The target is a VapC family toxin from the bacterium Isoptericola, the toxin half of a type II toxin-antitoxin system; proteins of this family are typically ribonucleases. The binder is a nanobody of 117 residues. Both chains are numbered sequentially from their first residue, so the nanobody numbers follow no antibody scheme.

Target sequence: MTAVVDASILAEYLVGSDAGMTARRHFAAHDSDLHAPDHAFIEVMTVLRGWDLGGHVPSARLGSALEDLSIVPLRRWPVDRLRGRIWALRQNISAYDAGYIALAEQLDASLLTADRHLERAAERFSPCAVELIAASTGR

Starting design: QVQLQESGGGLVQAGGSLRLSCAASGSTIGNYLVGWYRQAPGKQRELVAVILNERINYADSVKGRFTISRDNAKNTVYLQMDSLRPEDTAVYYCNAFDVNSNEPPYWGQGTQVTVSS

Predicted structure:
Amino acid sequence: MTAVVDASILAEYLVGSDAGMTARRHFAAHDSDLHAPDHAFIEVMTVLRGWDLGGHVPSARLGSALEDLSIVPLRRWPVDRLRGRIWALRQNISAYDAGYIALAEQLDASLLTADRHLERAAERFSPCAVELIAASTGR
Amino acid sequence: QVQLQESGGGLVQAGGSLRLSCAASGSTIGNYLVGWYRQAPGKQRELVAVILNERINYADSVKGRFTISRDNAKNTVYLQMDSLRPEDTAVYYCNAFDVNSNEPPYWGQGTQVTVSS
């Protein structure tokens, strides 16, 4: 199974939260091939920063998650290849969210996310399969 | 370049059916992301149905009543509209986008659908 992951579920995965463990089991059960657009990596660091500042995750675990980001077995994709579809979606979807949707369309992949806003956008504007794994970290 | 021509619109009574066609020329669109959109007067254009490969999605307001399909031999995408309601009245547009390209999507000129009570 080909899957695109966004920053929300990737961050949960990295910290080993309940949602992250659910995602790990899902990937293992389906022999999933993981992909993300390059901007996911900046967005993951933004999520981890927010959890640190909000006191939602111990700083030591966030440090470990940041180190693990460099070795997550996923394929990264340049965002420039996605610009046509991102622009076509601009009236309804932020460029950040549209990048995940566009990659899932290009790869004929399922989109996995812990973000309800991204799930709703994908369900409304794209034929890609989308799967929400309810977030278990932060607010 | 791709050119899209919609056809099949018209006046129909509530509860009736219409079949819209989006015929493409210039290039084949069998692997494009193809969508039907509609716009009623004074309203924003909205996605009705979309197809990419074997994946299909519908707006909630049309699920169970509308069916998108394609015939690659004719380079054409269809929208079968059943159980039509007055609120389905709109200009219907076809849109085609090559997901492997950075070119803008192609739009047809639209076909009017009018559903009377």

The structures and the binding outcomes described here all come from computation; nothing has been measured at the bench.

In the starting model, the nanobody sits on a patch built from three helical stretches of the target (Asp80 to Ala88, Glu105 and Gln106, Glu123 to Phe125) and the loops beside them (Asp108, and Ser126 to Ala129). The patch mixes charge with grease: several arginines, the acidic Glu105 and Asp108, and the nonpolar Phe125 and Pro127. The binder's CDR2 covers the Asp108 and Pro127 side. There Arg55 forms a salt bridge with Asp108, Asn57 hydrogen-bonds to the target backbone at Glu123 and Ser126, and Val50 rests on Pro127. CDR3 covers the Arg85 side, with Phe97 against Gly84 and Arg85, Asn102 bonded to backbone at Asp80, Arg83 and Gly84, and Pro105 against Ala88. Leu33 of CDR1 and the framework residue Leu47 add contacts to Pro127 and Phe125.

## Trial 1: Leu52Ile

Leu52, in CDR2, lies against the target's Glu105 in the starting design. The mutation keeps the side chain nonpolar and the same size but moves its branch point. The variant comes out behind in the prediction, so the starting design remains the best so far. In the model, Ile52 leaves Glu105 and leans on Pro127 instead. The lost contact may matter, but one nonpolar contact traded for another is thin evidence.

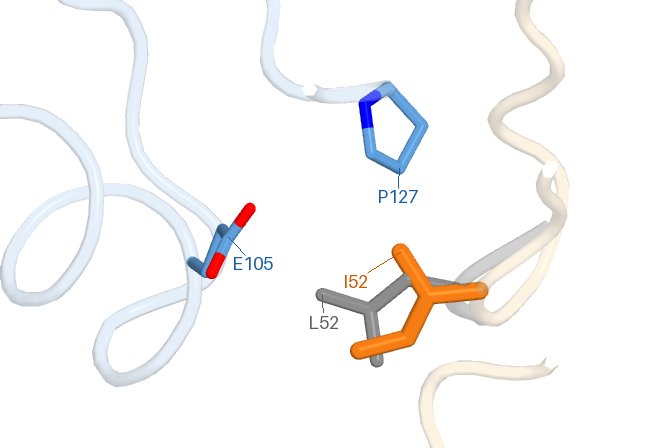
Close-up of Leu52Ile with the target's Glu105 and Pro127; the old side chain is gray, the new one orange and the target's residues blue. The close-ups each come from a single predicted structure, whose polar contacts are dashed; the text goes by what most predictions agree on, which may be fewer bonds.

## Trial 2: Leu33Ile + Arg55Gln

Leu33, in CDR1, touches Pro127. Arg55, in CDR2, has a salt bridge with Asp108, a side-chain hydrogen bond to that residue's backbone, and packing against Pro127. Predicted affinity decreases with the pair, and the starting design stays in place. Ile33 now contacts Arg85 and Glu105, while Gln55 keeps only Pro127; Asn57 also loses its bond to the backbone of Glu123. A likely contributor is that neutral glutamine cannot pair with the charge on Asp108, though the two mutations were not separated.

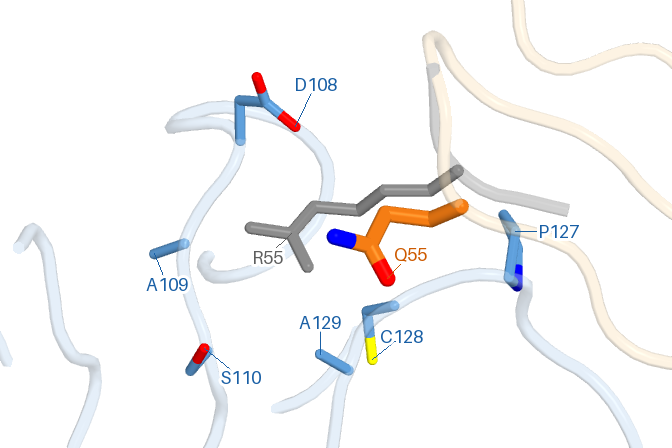
Close-up of Arg55Gln with the target's Asp108, Pro127 and neighboring loop residues.

## Trial 3: Asn53Tyr

Asn53, in CDR2, makes only marginal contact with Asp108. Tyrosine brings a much larger, aromatic side chain to the same spot. By the score, the variant is level with its parent, and the starting design is kept. Tyr53 does settle against Asp108, so contact is gained without a predicted benefit. Perhaps that is because tyrosine has no positive charge to offer an acidic residue.

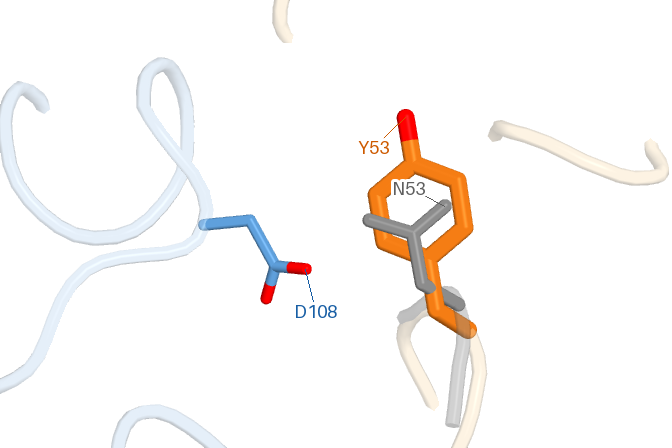
Close-up of Asn53Tyr with the target's Asp108.

## Trial 4: Asn53Arg + Val99Ile

The same Asn53, still marginal against Asp108, now becomes arginine. Alongside it Val99, in CDR3, becomes isoleucine; Val99 packs on Gln106 and hydrogen-bonds to it through its own backbone. The double mutant ranks better and becomes the best design so far. Arg53 forms a salt bridge with Asp108 and bonds to the backbone of Glu105 and Gln106, while Ile99 keeps its backbone bond to Gln106. Leu33 loses Pro127, and Arg55 loses its bond to the backbone of Asp108 but keeps the salt bridge. Opposite charges meeting at Asp108 are a plausible source of the gain, although Val99Ile may share in it.

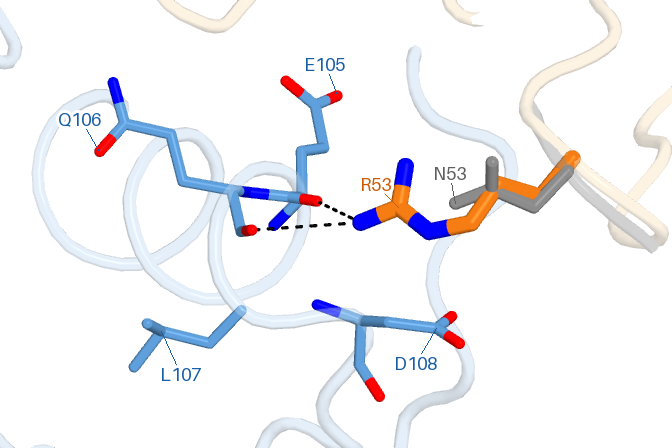
Close-up of Asn53Arg with the target's Glu105, Gln106, Leu107 and Asp108.

## Trial 5: Arg55Ile + Phe97His

Arg55 now holds Asp108 by its salt bridge and rests on Pro127. Phe97, in CDR3, lies against Gly84 and Arg85. Replacing both makes the modelled interaction much weaker, and the design from trial 4 is retained. The placement of the new side chains is too uncertain to read contacts from. Isoleucine cannot form a salt bridge, which probably hurts, but how much the histidine adds is unknown.

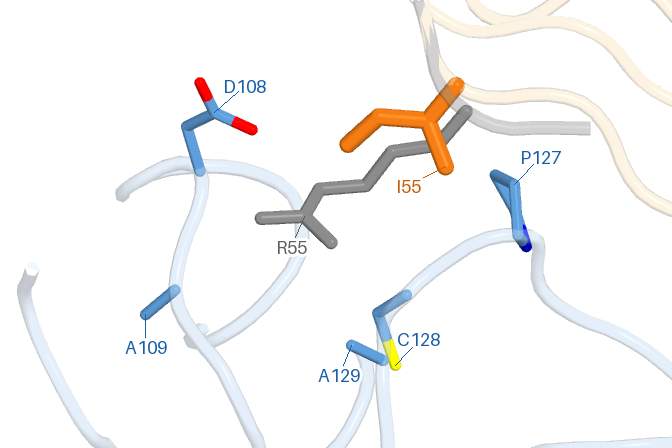
Close-up of Arg55Ile with the target's Asp108, Ala109 and the loop from Pro127 to Ala129.

## Trial 6: Phe97Gln

Phe97 is changed alone this time, from an aromatic ring lying on Gly84 and Arg85 to a polar, uncharged side chain. The variant is superior by the score and is carried forward as the best design so far. Gln97 stays against Arg85 and hydrogen-bonds to the backbone of Gly84. Nearby, Ile99 gains contact with Glu105 and Pro105 with Ala88, while Arg53 gives up its bond to the backbone of Gln106. The likely reason is that a polar side chain can satisfy exposed backbone where phenylalanine could only pack.

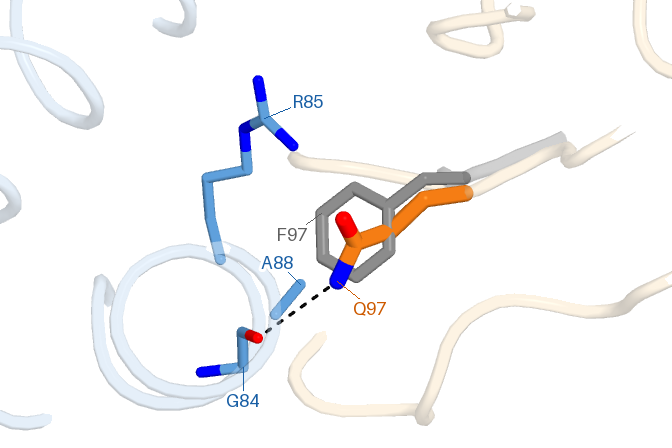
Close-up of Phe97Gln with the target's Gly84, Arg85 and Ala88.

## Trial 7: Leu52Ile

The mutation from trial 1 returns on a changed background, with Leu52 again resting on Glu105. This time the prediction barely moves, and the design from trial 6 is kept. Ile52 shifts to Pro127 just as before, and Asn57 picks up contact with Ser126. Since the same shift accompanied a worse result earlier, it cannot explain both outcomes by itself; the effect of this swap seems to depend on its surroundings.

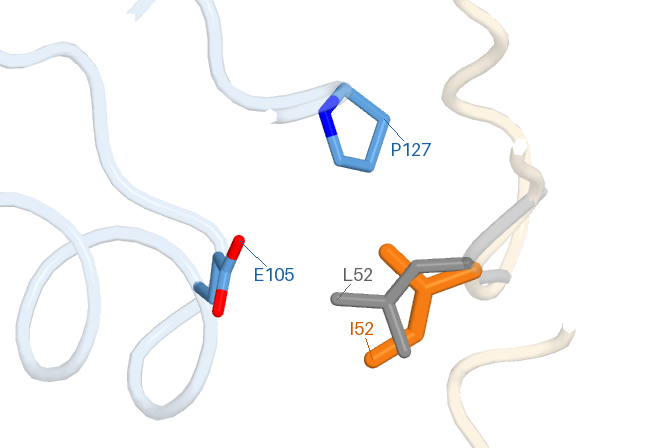
Close-up of Leu52Ile on the later background, with the target's Glu105 and Pro127.

## Trial 8: Leu52Thr + Arg55Ile

Leu52, on Glu105, becomes the smaller and more polar threonine. Arg55, with its Asp108 salt bridge and Pro127 contact, becomes isoleucine. The pair ranks far worse, and the design from trial 6 stands. Neither new side chain is placed with confidence, so no new contacts can be described. Loss of the positive charge opposite Asp108 is again the simplest suspect, with the share of Leu52Thr unresolved.

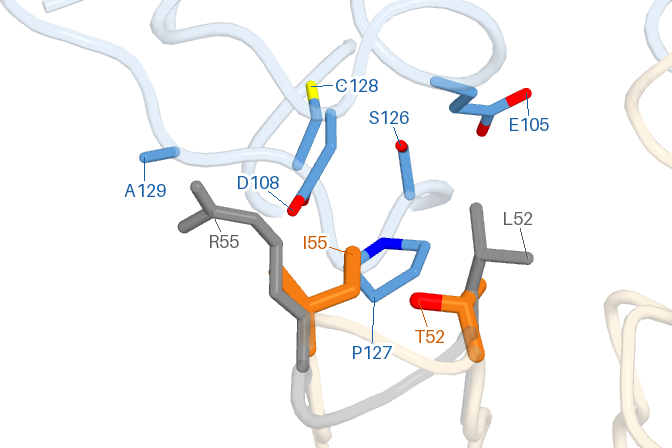
Close-up of Arg55Ile and Leu52Thr, laid onto the earlier design's pose, with the target's Glu105, Asp108, Ser126 and Pro127 among the residues drawn.

## Trial 9: Asn57Trp + Ile99Tyr

Asn57, in CDR2, bonds to the backbone of Glu123 and Ser126 and touches Pro127. Ile99, in CDR3, packs among Arg85, Glu105 and Gln106 and keeps its backbone bond to Gln106. Both give way to large aromatics. Predicted affinity falls steeply, leaving the design from trial 6 as the best. The model does not place either ring reliably. Two much bulkier side chains may simply not fit here, but the trial cannot say which one does the damage.

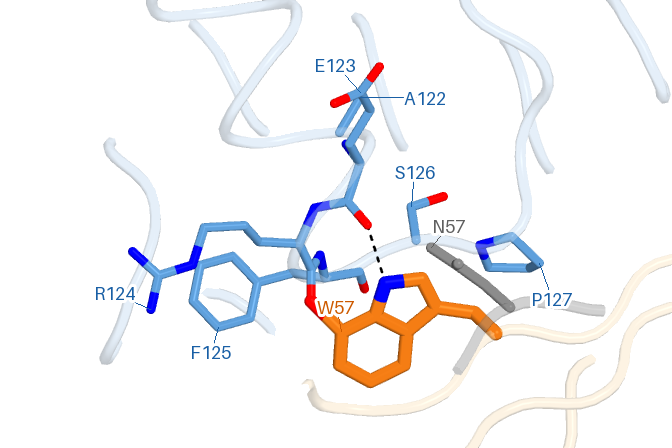
Close-up of Asn57Trp with the target's residues from Ala122 to Pro127.

## Trial 10: Leu33Gln + Arg55Lys

Leu33 now lies against Arg85 and Glu105, and Arg55 still pairs with Asp108 and rests on Pro127. Glutamine makes position 33 polar, while lysine keeps the positive charge at position 55. The combination comes out behind in the prediction, so nothing is carried forward. Lys55 retains both the salt bridge and the Pro127 contact, whereas Gln33 moves over to Pro127. The loss of a nonpolar side chain at position 33 may contribute, but a cost from lysine cannot be excluded.

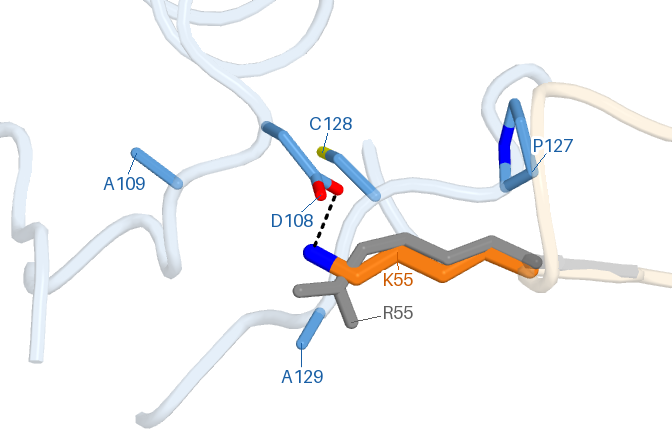
Close-up of Arg55Lys with the target's Asp108, Ala109 and the loop from Pro127 to Ala129.

## Trial 11: Val50Phe

Val50, in CDR2, is a small nonpolar residue resting on Pro127. Phenylalanine keeps the character but adds considerable bulk. The variant is inferior by the score, and the design from trial 6 remains the best. Phe50 reaches more of the target, touching Phe125, Ser126 and Pro127, yet Leu47 loses its own contact with Phe125. The larger ring may be displacing a neighbor rather than adding to it.

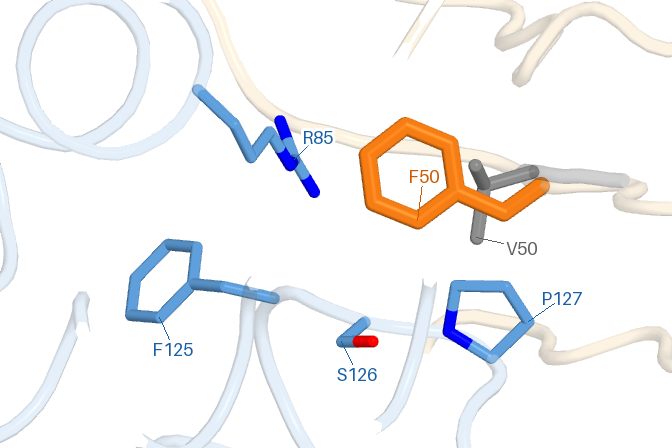
Close-up of Val50Phe with the target's Arg85, Phe125, Ser126 and Pro127.

## Trial 12: Arg55Ile

Here Arg55, with its Asp108 salt bridge and Pro127 contact, is replaced with no other change. The modelled interaction gets much weaker, and the arginine is kept. Ile55 still packs on Pro127, but nothing from it engages Asp108. With the mutation isolated, the large drop most likely reflects the missing charge pair, since the greasy contact survives.

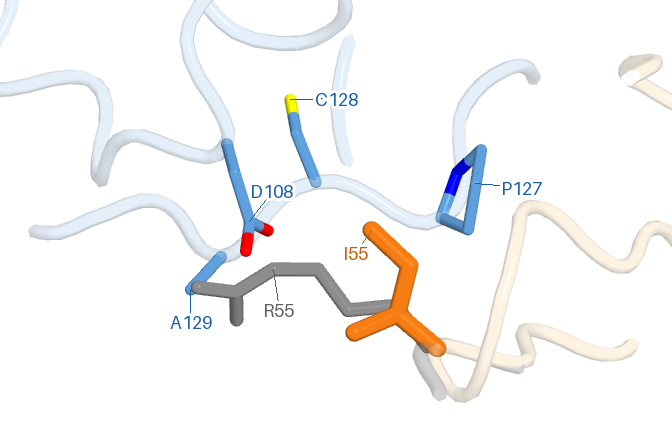
Close-up of Arg55Ile with the target's Asp108, Pro127, Cys128 and Ala129.

## Trial 13: Ile99Asp

Ile99 sits in CDR3 against Arg85, Glu105 and Gln106, with a backbone bond to Gln106. Aspartate is smaller and negatively charged. The result is far worse in the prediction, and isoleucine stays. The new side chain has no reliable placement. A probable reason is that a negative charge replaces a nonpolar side chain close to the equally negative Glu105.

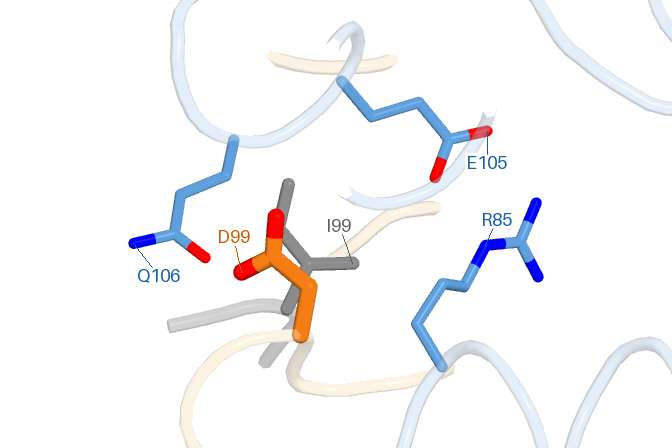
Close-up of Ile99Asp with the target's Arg85, Glu105 and Gln106.

## Trial 14: Val50Phe + Asn57Tyr

Val50 rests on Pro127; Asn57 touches Pro127 and bonds to the backbone of Glu123 and Ser126. Both become aromatic. The double mutant ranks far below its parent, and the design from trial 6 is retained. Phe50 again spreads over Phe125, Ser126 and Pro127. Tyr57 packs on Arg124 and Pro127 and bonds to the backbone of Arg124 in place of the two earlier bonds, while Leu52 gains Pro127. Crowding by two large rings is a reasonable guess. Val50Phe alone cost less, which hints that Asn57Tyr adds to the loss.

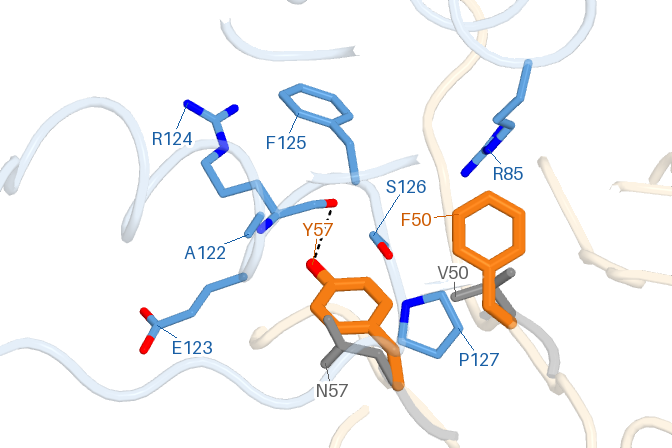
Close-up of Asn57Tyr and Val50Phe with the target's Arg85 and residues from Ala122 to Pro127.

## Trial 15: Leu33Phe + Asn100Asp

Leu33 lies against Arg85 and Glu105, and Asn100, in CDR3, only grazes Gln106. One mutation adds an aromatic ring, the other a negative charge. Predicted affinity decreases sharply, and neither is kept. Phe33 holds Arg85 and exchanges Glu105 for Pro127; Asp100 remains at the edge of Gln106. Arg53 even regains its bond to the backbone of Gln106, and Gln97 gains one to Arg85. These contacts do not account for so large a drop.

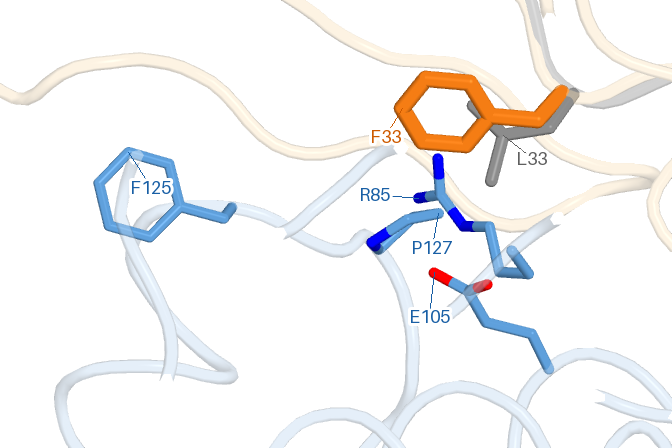
Close-up of Leu33Phe with the target's Arg85, Glu105, Phe125 and Pro127.

## Trial 16: Leu33Tyr

Leu33, still on Arg85 and Glu105, is now changed alone to an aromatic residue with a polar hydroxyl. The variant ranks worse, so leucine stays. Tyr33 touches Arg85 and Pro127 and no longer Glu105. Leu52 gains Pro127, and the same extra bonds from Arg53 and Gln97 appear as in the previous trial. On contacts alone this looks like an even trade or better, so the cause stays open.

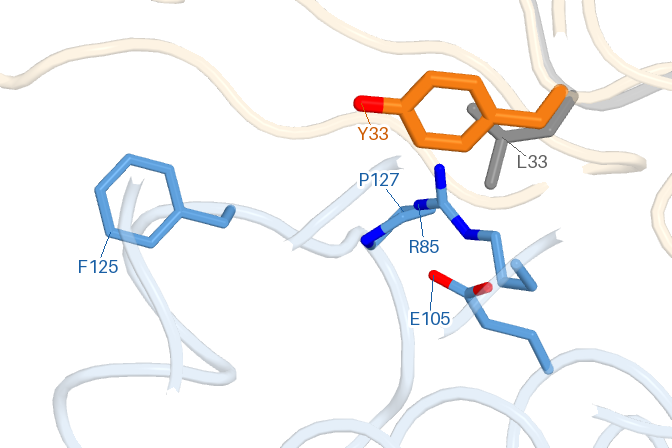
Close-up of Leu33Tyr with the target's Arg85, Glu105, Phe125 and Pro127.

## Trial 17: Asn57Leu + Asn100Phe

Asn57 bonds to the backbone of Glu123 and Ser126 and touches Pro127; Asn100 makes only slight contact with Gln106. Both polar residues become nonpolar. The pair comes out ahead in the prediction and becomes the best design so far. Leu57 gives up the two hydrogen bonds and packs on Phe125, Ser126 and Pro127, while Phe100 lies against Gln106. Asn102 loses its bond to the backbone of Arg83. Nonpolar contact with Phe125 and Pro127 may outweigh the lost bonds, but the two mutations share the credit.

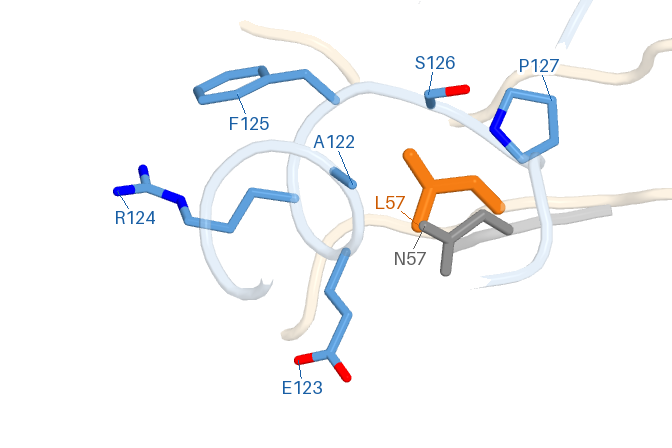
Close-up of Asn57Leu with the target's residues from Ala122 to Pro127.

## Trial 18: Leu57Val + Phe100Ile

Leu57 covers Phe125, Ser126 and Pro127, and Phe100 packs on Gln106. Both are trimmed to smaller nonpolar residues. The variant is inferior by the score, and the design from trial 17 is kept. Val57 holds Ser126 and Pro127 but not Phe125, and Ile100 stays on Gln106. Arg55 gains Cys128 and Asn102 gains Arg81, while Ile99 loses its packing on Gln106. The shorter valine probably covers less of the nonpolar surface, though Phe100Ile could also contribute.

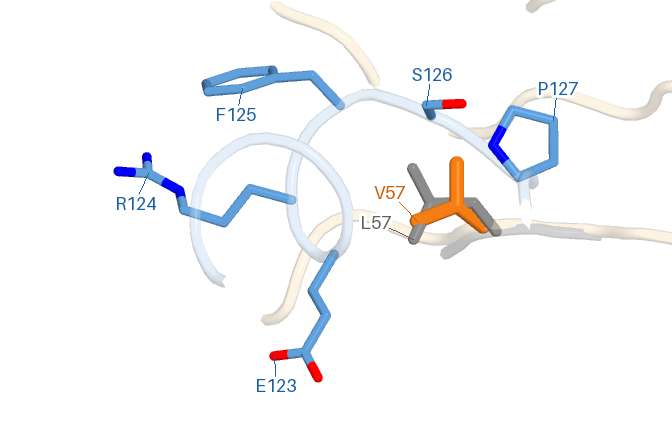
Close-up of Leu57Val with the target's residues from Glu123 to Pro127.

## The best design and what the target wants

The overall best is the design from trial 17. It differs from the start by Asn53Arg, Asn57Leu, Phe97Gln, Val99Ile and Asn100Phe, and its predicted affinity is far higher than the starting design's.

Final design: QVQLQESGGGLVQAGGSLRLSCAASGSTIGNYLVGWYRQAPGKQRELVAVILRERILYADSVKGRFTISRDNAKNTVYLQMDSLRPEDTAVYYCNAQDIFSNEPPYWGQGTQVTVSS

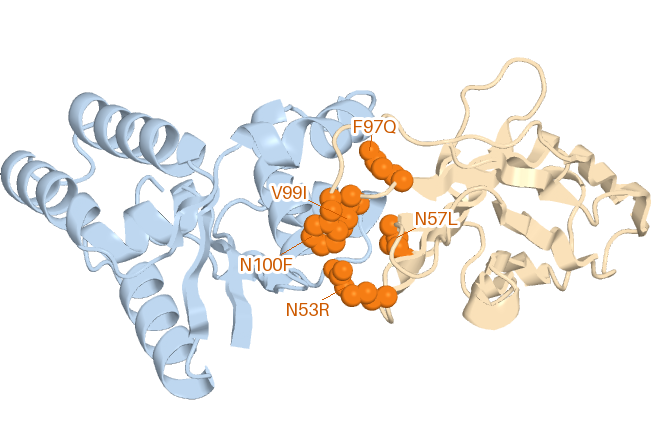
The whole final complex, with the target pale blue, the binder pale orange and the side chains that differ from the start shown as orange spheres.

The predictions favor a positive charge facing the target's Asp108. Arg55 is the clearest case: isoleucine there is far worse even when tested alone. Glutamine and lysine also appeared only in losing pairs, so keeping the charge may not be enough, and arginine is the safe choice. Arg53 adds a second salt bridge to Asp108 and a bond to the backbone of Glu105. It arrived with Val99Ile, but tyrosine at position 53 brought no gain.

Around Phe125 and Pro127, the predictions favor nonpolar side chains of moderate size. Leucine at position 57 is in the best design, while valine, tyrosine and tryptophan there all appeared in losing pairs. At position 50, valine is preferred to phenylalanine, which loses on its own. Leucine at position 33 outranks tyrosine directly, and isoleucine, glutamine and phenylalanine never featured in a winning combination, though the contacts do not show why. Position 52 tolerates isoleucine on one background and not on another, so leucine is the cautious pick.

On the CDR3 side, glutamine at position 97 is favored alone over phenylalanine, bonding to the backbone of Gly84 while staying on Arg85. Position 99 should remain nonpolar beside Glu105 and Gln106: aspartate is strongly disfavored, and tyrosine failed in company with another mutation. Phenylalanine at position 100 covers Gln106 in the best design, but its own share of the gain was never isolated.

The things to avoid, then, are losing the arginine opposite Asp108, placing a negative charge near Glu105, and assuming that a bigger side chain with more contacts will bind better. Several variants here gained contacts and were still predicted to be weaker.